# Fitting a nanobody to the helical face of a monooxygenase

How do you cover a surface where greasy and charged side chains sit side by side? A binder has to shield the nonpolar ones from water while leaving each charge either solvated or paired. That is the problem posed by our site on an antibiotic biosynthesis monooxygenase from Actinomycetota. Every structure and binding effect here is computed, not measured.

Here is the target: MDPLYLVAVIKPKAEGAATVREFLDSMIAATRDEDGCEMYDLVVGDDDPSTWLMIEKWSSREHWDAHMVTPHVAKGNEALAGLLREPTELRFYSAK

And here is our starting nanobody: EVQLVESGGGLVQAGGSLRLSCVASGIISSSGPMAWYRQPPGNERDWVATIFRRRTSYADSVKGRFTVSRDNAKNTLYLQMNSLEPEDTATYYCWDNWNQIWGQGTLVTVSS

The two are predicted to dock like this:
């Protein structure tokens, strides 16, 4: 199985950032317990602190597909509704 | 422009069944997660079910009674609801994760 790397680009509205952060903290804890989650780190852009990235590595595409149907991802969809400046963007990568 | 339109809601007696549909009026993300949520009267929106590729998942309160499916040729997401109970009364919404859009909702009322 080939590992999957991806970056989720998260752009909270200024007035929603604290709420988004609290929810992401709980989602990080749940996600790191999932089978195949090798990396799940929230980072901030030094040049643009209003943009956050979730840096992710999964043992395989199948593991990430399973992650996407978990209850904690689903709760995030509702909890973050209306709190983002833009839809969360997913960028997929492969190891070189 | 992409819109999601739910239909199939209505009044049904407890123990009955309904099938909800969610039709996209533009290009949908057939490769992305889609989900059903519901909002009971006076309450917050709760997750019901998610489908992504061949995987499905369900909230504990609906497992064994509800089935989510989709027909990519028709750009349609379905929710088959069986053994309905009064606590299933809610407005049901579909959600397209990659486009980050909600449908307008369809009301389901389950009478005892």
């Amino acid at each position: 199985m080939d590992p999957l790397y991806l970056v989720a680009v998260i752009k909270p509205k200024a007035e929603g950032a604290a709420t988004v952060r609290e929810f992401l903290d709980s989602m990080i804890a749940a996600t790191r317990d999932e089978d195949g989650c090798e990396m799940y780190d929230l980072v901030v852009g030094d040049d643009d602190p209003s943009t956050w990235l979730m840096i992710e590595k999964w043992s395989s595409r199948e593991h990430w597909d399973a992650h996407m149907v978990t209850p904690h991802v689903a709760k995030g969809n509702e909890a973050l509704a209306g709190l983002l400046r833009e839809p969360t963007e997913l960028r997929f990568y492969s190891a070189k | 422009e992409v819109q999601l339109v739910e239909s199939g809601g209505g009044l049904v007696q407890a123990g009955g069944s309904l099938r909800l549909s969610c039709v996209a009026s533009g290009i949908i993300s057939s490769s992305g997660p889609m989900a059903w949520y519901r909002q009971p009267p006076g309450n917050e929106r709760d997750w019901v079910a998610t489908i992504f590729r061949r995987r499905t998942s369900y909230a504990d309160s609906v497992k064994g009674r509800f089935t989510v499916s989709r027909d990519n040729a028709k750009n349609t997401l379905y929710l088959q609801m069986n053994s309905l109970e009064p606590e299933d009364t809610a407005t049901y919404y579909c959600w397209d994760n990659w486009n980050q859009i909600w449908g307008q909702g369809t009301l389901v009322t389950v009478s005892s």

Residues are numbered sequentially along each chain, not by an antibody scheme.

Let's get our bearings. From the binder's CDR2 loop, F52 rests on the target's W64, D65 and M68, while T50 and S57 meet target V69. In the same loop, R53 and R55 form salt bridges with target D65 and E62, respectively. CDR1 puts P33 against target M68, and framework residues Y37 and W47 lie around target A74. From CDR3, W95 touches target N77, W98 reaches target W64, L90 and F92, and Q100 meets target P87.

At each step we compare a variant with the parent, the best design so far. Changes carry forward only when the variant becomes the new parent.

## 1. F52Q

We begin with F52Q, and predicted binding is sharply reduced. In the parent, this CDR2 phenylalanine lies against the target's W64, D65 and M68. The variant cannot be placed reliably, so we have no new contacts to inspect. A polar amide is probably a poor match for the oily surfaces of tryptophan and methionine.

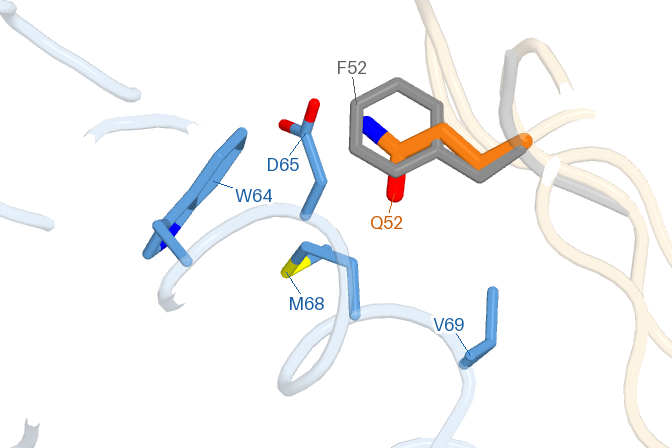
F52Q laid onto the parent's pose, with the old side chain in gray, the new one in orange and target W64, D65, M68 and V69 in blue. Each close-up shows one of several predicted models, with close polar atoms joined by dashes; the text follows the consensus of the predictions, so the two can differ.

## 2. T50R + S57L

With T50R + S57L, the design ranks far lower. Both original CDR2 residues touch target V69, and the serine also hydrogen-bonds to its backbone. No dependable arrangement emerges for the variant. Longer side chains may crowd the valine, but we cannot divide the blame between them.

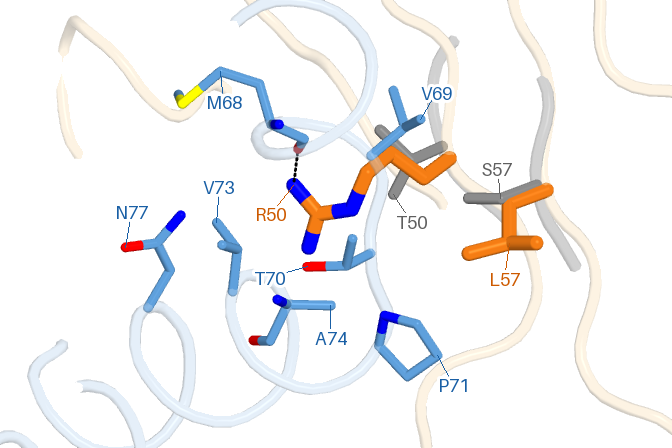
T50R + S57L near target M68, V69, P71 and A74.

## 3. F52L + N97L

F52L + N97L gives a poorer predicted binder. Leucine at 52 keeps target D65 and M68 but lets go of W64. In CDR3, N97 only grazes target M68 and N77, whereas its replacement settles against M68. Meanwhile, binder Y37 loses its hydrogen bond to target N77. The added nonpolar contact apparently fails to repay those losses.

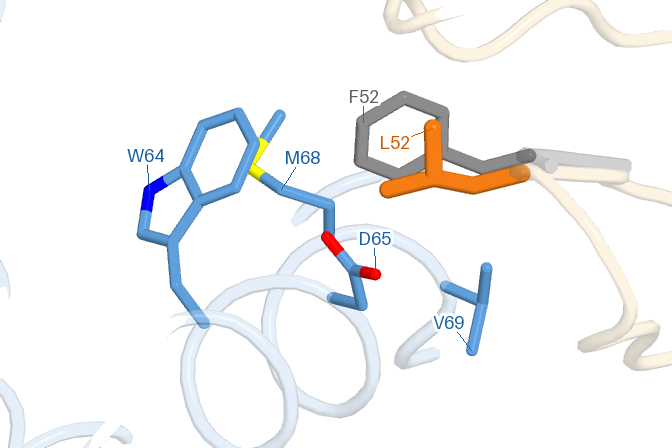
F52L among target W64, D65, M68 and V69.

## 4. G32F + S57G

G32F + S57G leaves predicted binding essentially unchanged, so the parent stays. In CDR1, G32 has no lasting contact, while phenylalanine reaches target L90. Notice, though, that binder W98 comes off that same leucine. Glycine at 57 gives up the serine's hydrogen bond and only brushes target V69. The changes could each be neutral, or they could cancel.

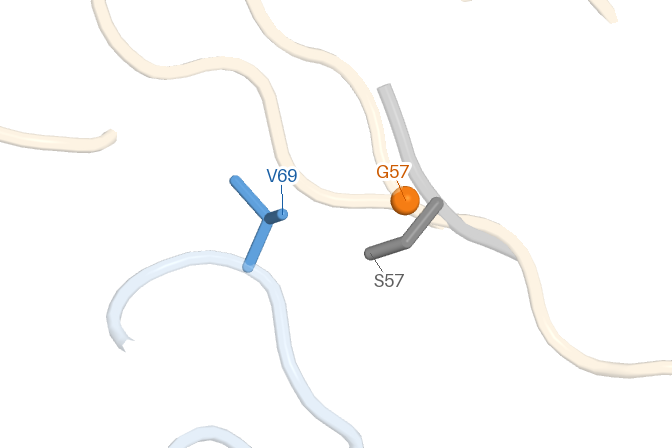
S57G beside target V69.

## 5. T50K

T50K on its own ranks far lower. The parent's compact threonine sits against target V69, and with lysine the complex has no trustworthy placement. A plausible reading is that a long, charged side chain lacks room here, and would have to shed water beside a nonpolar neighbour.

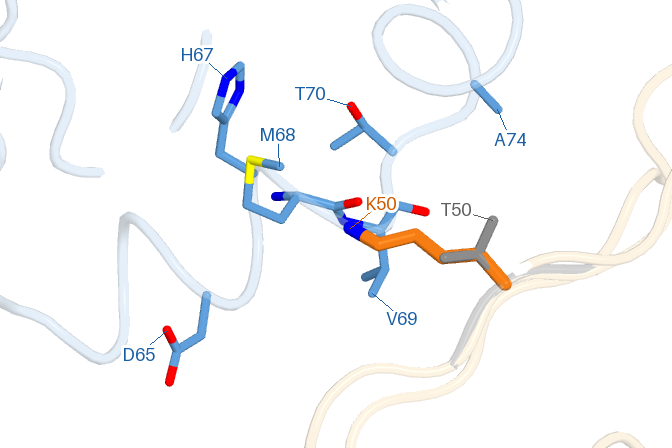
T50K laid onto the parent's pose, near target D65, M68, V69 and A74.

## 6. P33V + R53K

Next comes P33V + R53K, a much poorer predicted binder. Valine touches target M68, as proline does. Lysine keeps arginine's salt bridge to target D65, packs against that residue, and remains near the like charge of target R61. Binder W98 does lose target L90, but the contacts hardly explain so large a drop.

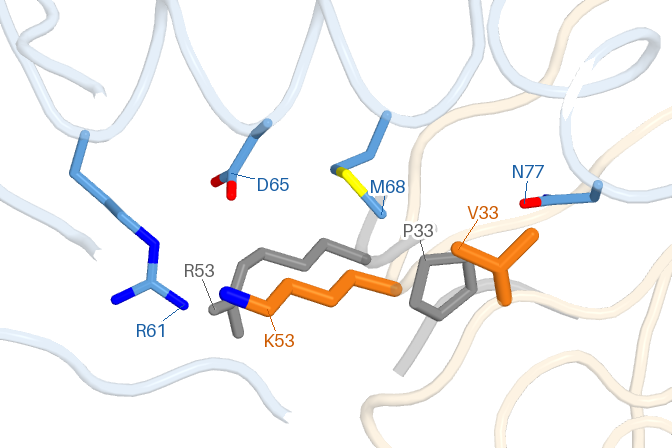
P33V + R53K with target R61, D65, M68 and N77.

## 7. S57R

With S57R, predicted binding is greatly reduced. Serine fits close enough to target V69 to bond with its backbone, while the arginine variant finds no convincing pose. As with lysine at 50, the likely trouble is bulk, charge or both where CDR2 approaches the valine.

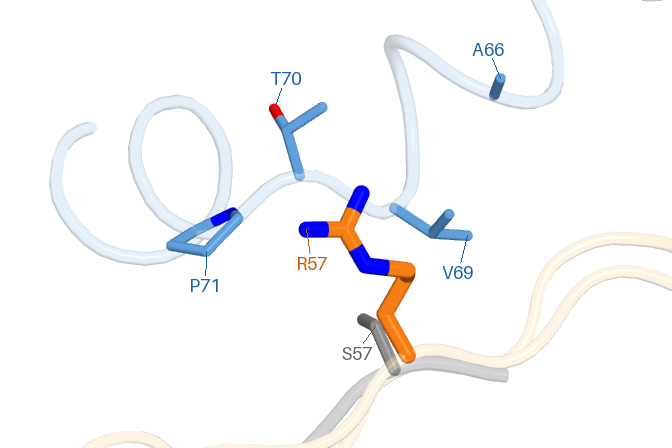
S57R near target A66, V69, T70 and P71.

## 8. S57G

Now we take S57G alone, and predicted binding is improved, giving us a new parent. Glycine loses the hydrogen bond and most of the contact with target V69. Elsewhere, binder W95 gains a hydrogen bond to target N77, and binder W102 meets target E78. Removing the side chain may let the whole nanobody seat more comfortably. Looking back, G32F seems to offset this benefit in step 4.

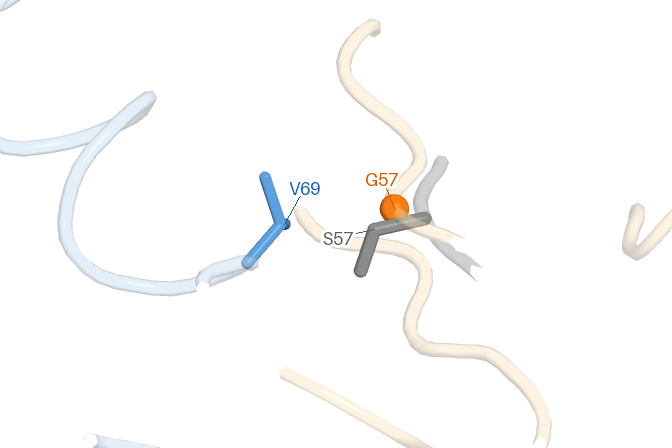
S57G next to target V69.

## 9. F52V + T56F

F52V + T56F ranks about level with the parent and is not kept. Valine retains target D65 but loses W64 and M68, while CDR2 position 56 only skims target V69 with either side chain.

The rest of the interface adjusts. Binder P33 picks up target W64, the backbone of binder S31 hydrogen-bonds to target R61, and binder R53 pairs with target E62, though the contacts gained in step 8 disappear. These exchanges may roughly balance.

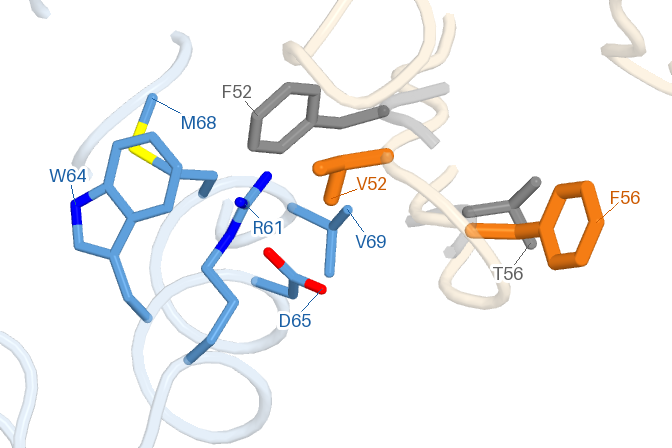
F52V + T56F with target R61, W64, D65, M68 and V69.

## 10. T50M

T50M makes a poorer predicted binder. Methionine keeps threonine's contact with target V69 and extends to A74, so touching more of the target is no guarantee of progress. Since methionine is uncharged, the difficulty at 50 probably includes size, or the loss of threonine's branched shape and hydroxyl.

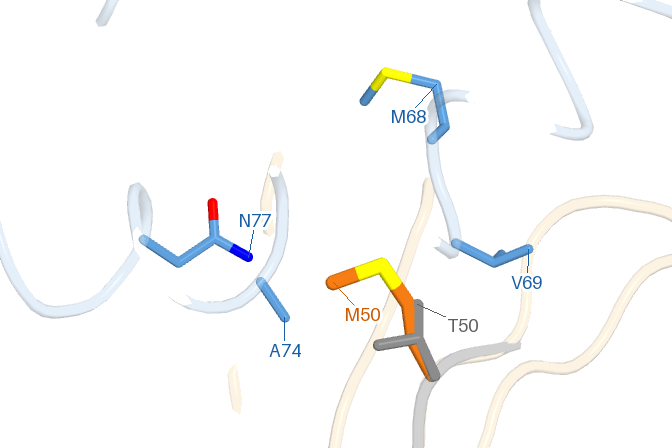
T50M near target M68, V69, A74 and N77.

## 11. T56D + G57P

After T56D + G57P, the design ranks far lower. Both parent residues only graze target V69, and the variant has no reliable pose. Proline restricts the backbone just where glycine leaves it free, which could distort CDR2, although this step cannot rule out the new negative charge.

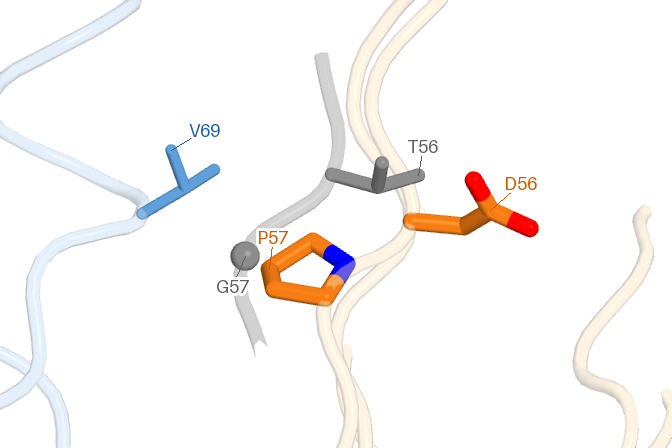
T56D + G57P beside target V69.

## 12. T50Y + G57M

Predicted binding is strongly reduced by T50Y + G57M. Tyrosine goes beyond threonine's contact with target V69, adding M68 and a hydrogen bond to D65. Methionine reaches target D65 and A66, where glycine only brushes V69.

But the whole binder shifts. Although its W47, F52 and R55 find new interactions, framework Y37 loses its hydrogen bonds to target A74 and N77, and framework R45 leaves target E78. Bulk in CDR2 seems to lever the framework out of position.

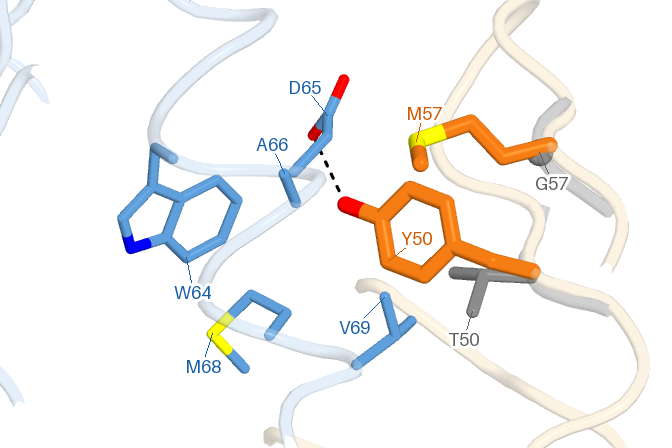
T50Y + G57M, with the parent laid onto the new pose, near target D65, A66, M68 and V69.

## 13. R53G + W98Y

R53G + W98Y is a far poorer predicted binder. Glycine removes the salt bridge to target D65. Tyrosine makes no lasting contact, whereas the parent's tryptophan lies on target M68 and L90. Binder W95 also loses its hydrogen bond to target N77. Charge pairing and nonpolar cover vanish together, and either could matter more.

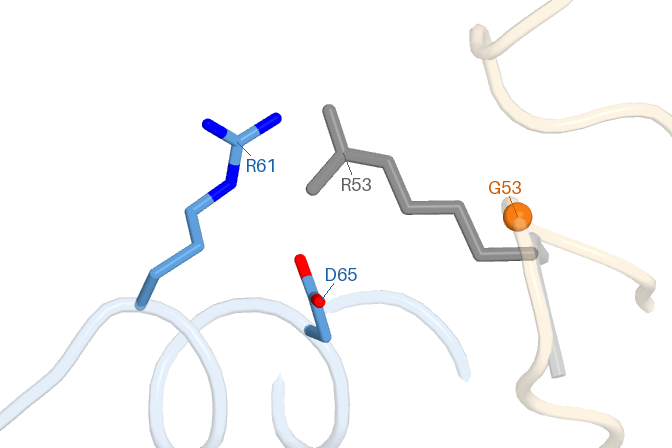
R53G with target R61 and D65.

## 14. T56D + N97S

With T56D + N97S, predicted binding is about the same, and we keep the parent. Aspartate skims target V69 as threonine does, and serine drops asparagine's faint contact with target M68 and N77. Both positions look peripheral, which makes proline the likelier culprit in step 11.

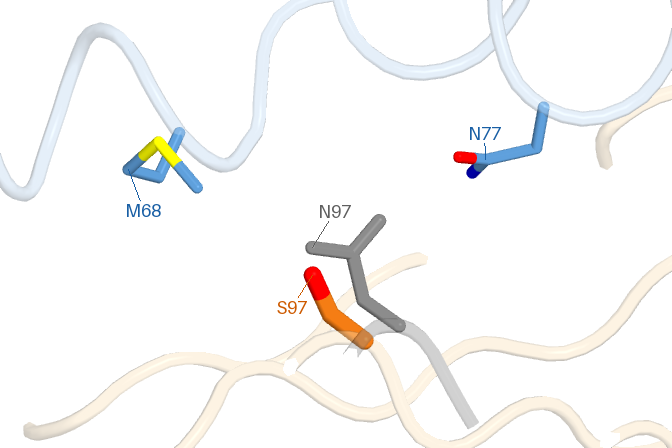
N97S near target M68 and N77.

## 15. F52L + T56I

F52L + T56I ranks higher and becomes the parent. Unlike in step 3, leucine holds target W64 along with D65 and M68, so the aromatic ring appears dispensable. Isoleucine, like threonine, hardly meets target V69.

Binder Q100 gains a hydrogen bond to the backbone of target T88. Against that, binder R53 and W98 lose packing on target D65 and L90, respectively, and binder W95 loses its bond to target N77. The contacts don't settle which change earns the gain.

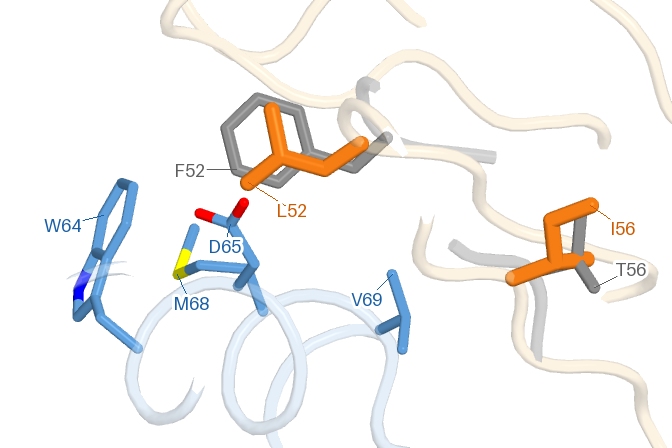
F52L + T56I among target W64, D65, M68 and V69.

## 16. T50F + Q100L

T50F + Q100L yields a much poorer predicted binder, with no dependable placement. Phenylalanine brings a large ring to where threonine meets target V69. At 100, glutamine rests on target P87 and bonds to the backbone of T88, and leucine has no polar group to offer. Crowding at 50 would fit the earlier steps, so the cost of Q100L remains uncertain.

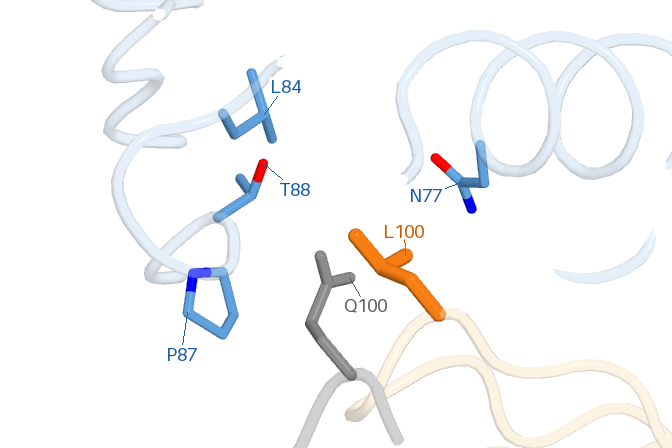
Q100L near target N77, L84, P87 and T88.

## 17. G32Y + R55A

With G32Y + R55A, predicted binding is improved, and both changes carry forward. Tyrosine covers the target's strand residues L90 and F92, where glycine offers nothing. Alanine gives up arginine's salt bridge to target E62 and its contact with A66, yet still touches D65 and V69.

An aromatic ring suits that nonpolar patch, but remember that phenylalanine brings no gain in step 4. There binder W98 loses target L90, whereas here it has already left. That difference, the hydroxyl or R55A could account for the result.

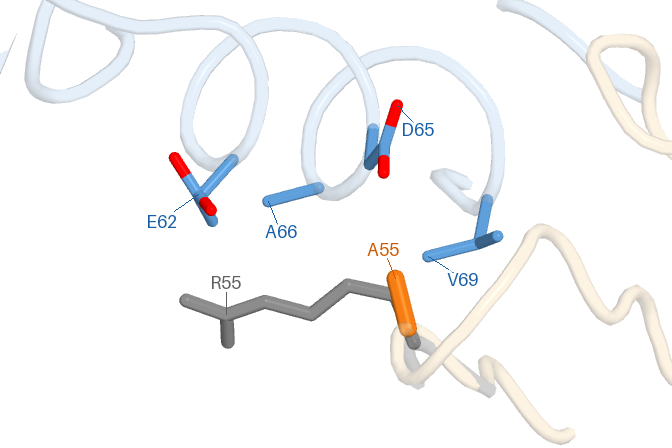
R55A with target E62, D65, A66 and V69.

## 18. I51L + W95F

I51L + W95F ranks lower. CDR2 position 51 scarcely reaches target V69 either way, and phenylalanine sits on target N77 as tryptophan does. Binder Y37 gains packing on N77, while binder Q100 loses its bond to target T88. A small rearrangement of CDR3 may be responsible, but neither change is tested alone.

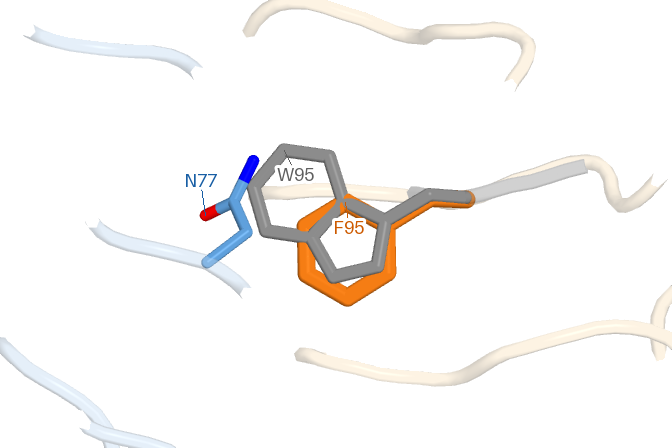
W95F beside target N77.

## What this target wants

Our best design comes from step 17 and carries G32Y + F52L + R55A + T56I + S57G. It ranks far higher than the start, and its interface is predicted with confidence.

Here is its sequence: EVQLVESGGGLVQAGGSLRLSCVASGIISSSYPMAWYRQPPGNERDWVATILRRAIGYADSVKGRFTVSRDNAKNTLYLQMNSLEPEDTATYYCWDNWNQIWGQGTLVTVSS

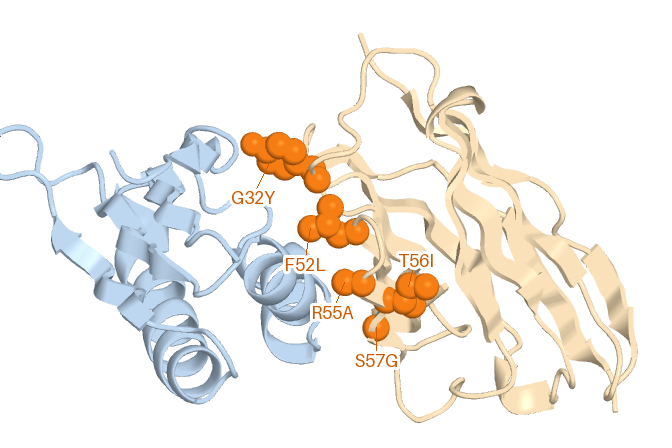
The whole final complex, with the target in pale blue, the binder in pale orange and side chains that differ from the start as orange spheres.

So what do the predictions favor? They favor nonpolar cover for the target's W64 and M68, supplied by binder L52 with help from P33, and an arginine at 53 to pair with target D65. The best design also lays Y32 across target L90 and F92 and manages with alanine at 55, although those changes are only tested together.

Around this core, they favor keeping the polar anchors: binder Y37 bonded to target A74 and N77, binder R45 paired with target E78, and binder Q100 bonded to the backbone of target T88. The binder's W47 adds aromatic packing on target P71 and A74, as its W95 does on N77.

Near target V69, they favor small binder residues, with threonine at 50 and glycine at 57, while 56 is more forgiving. The things to avoid are bulk or positive charge at 50 and 57, a polar amide at 52, and new contacts that come at the price of the framework's hydrogen bonds.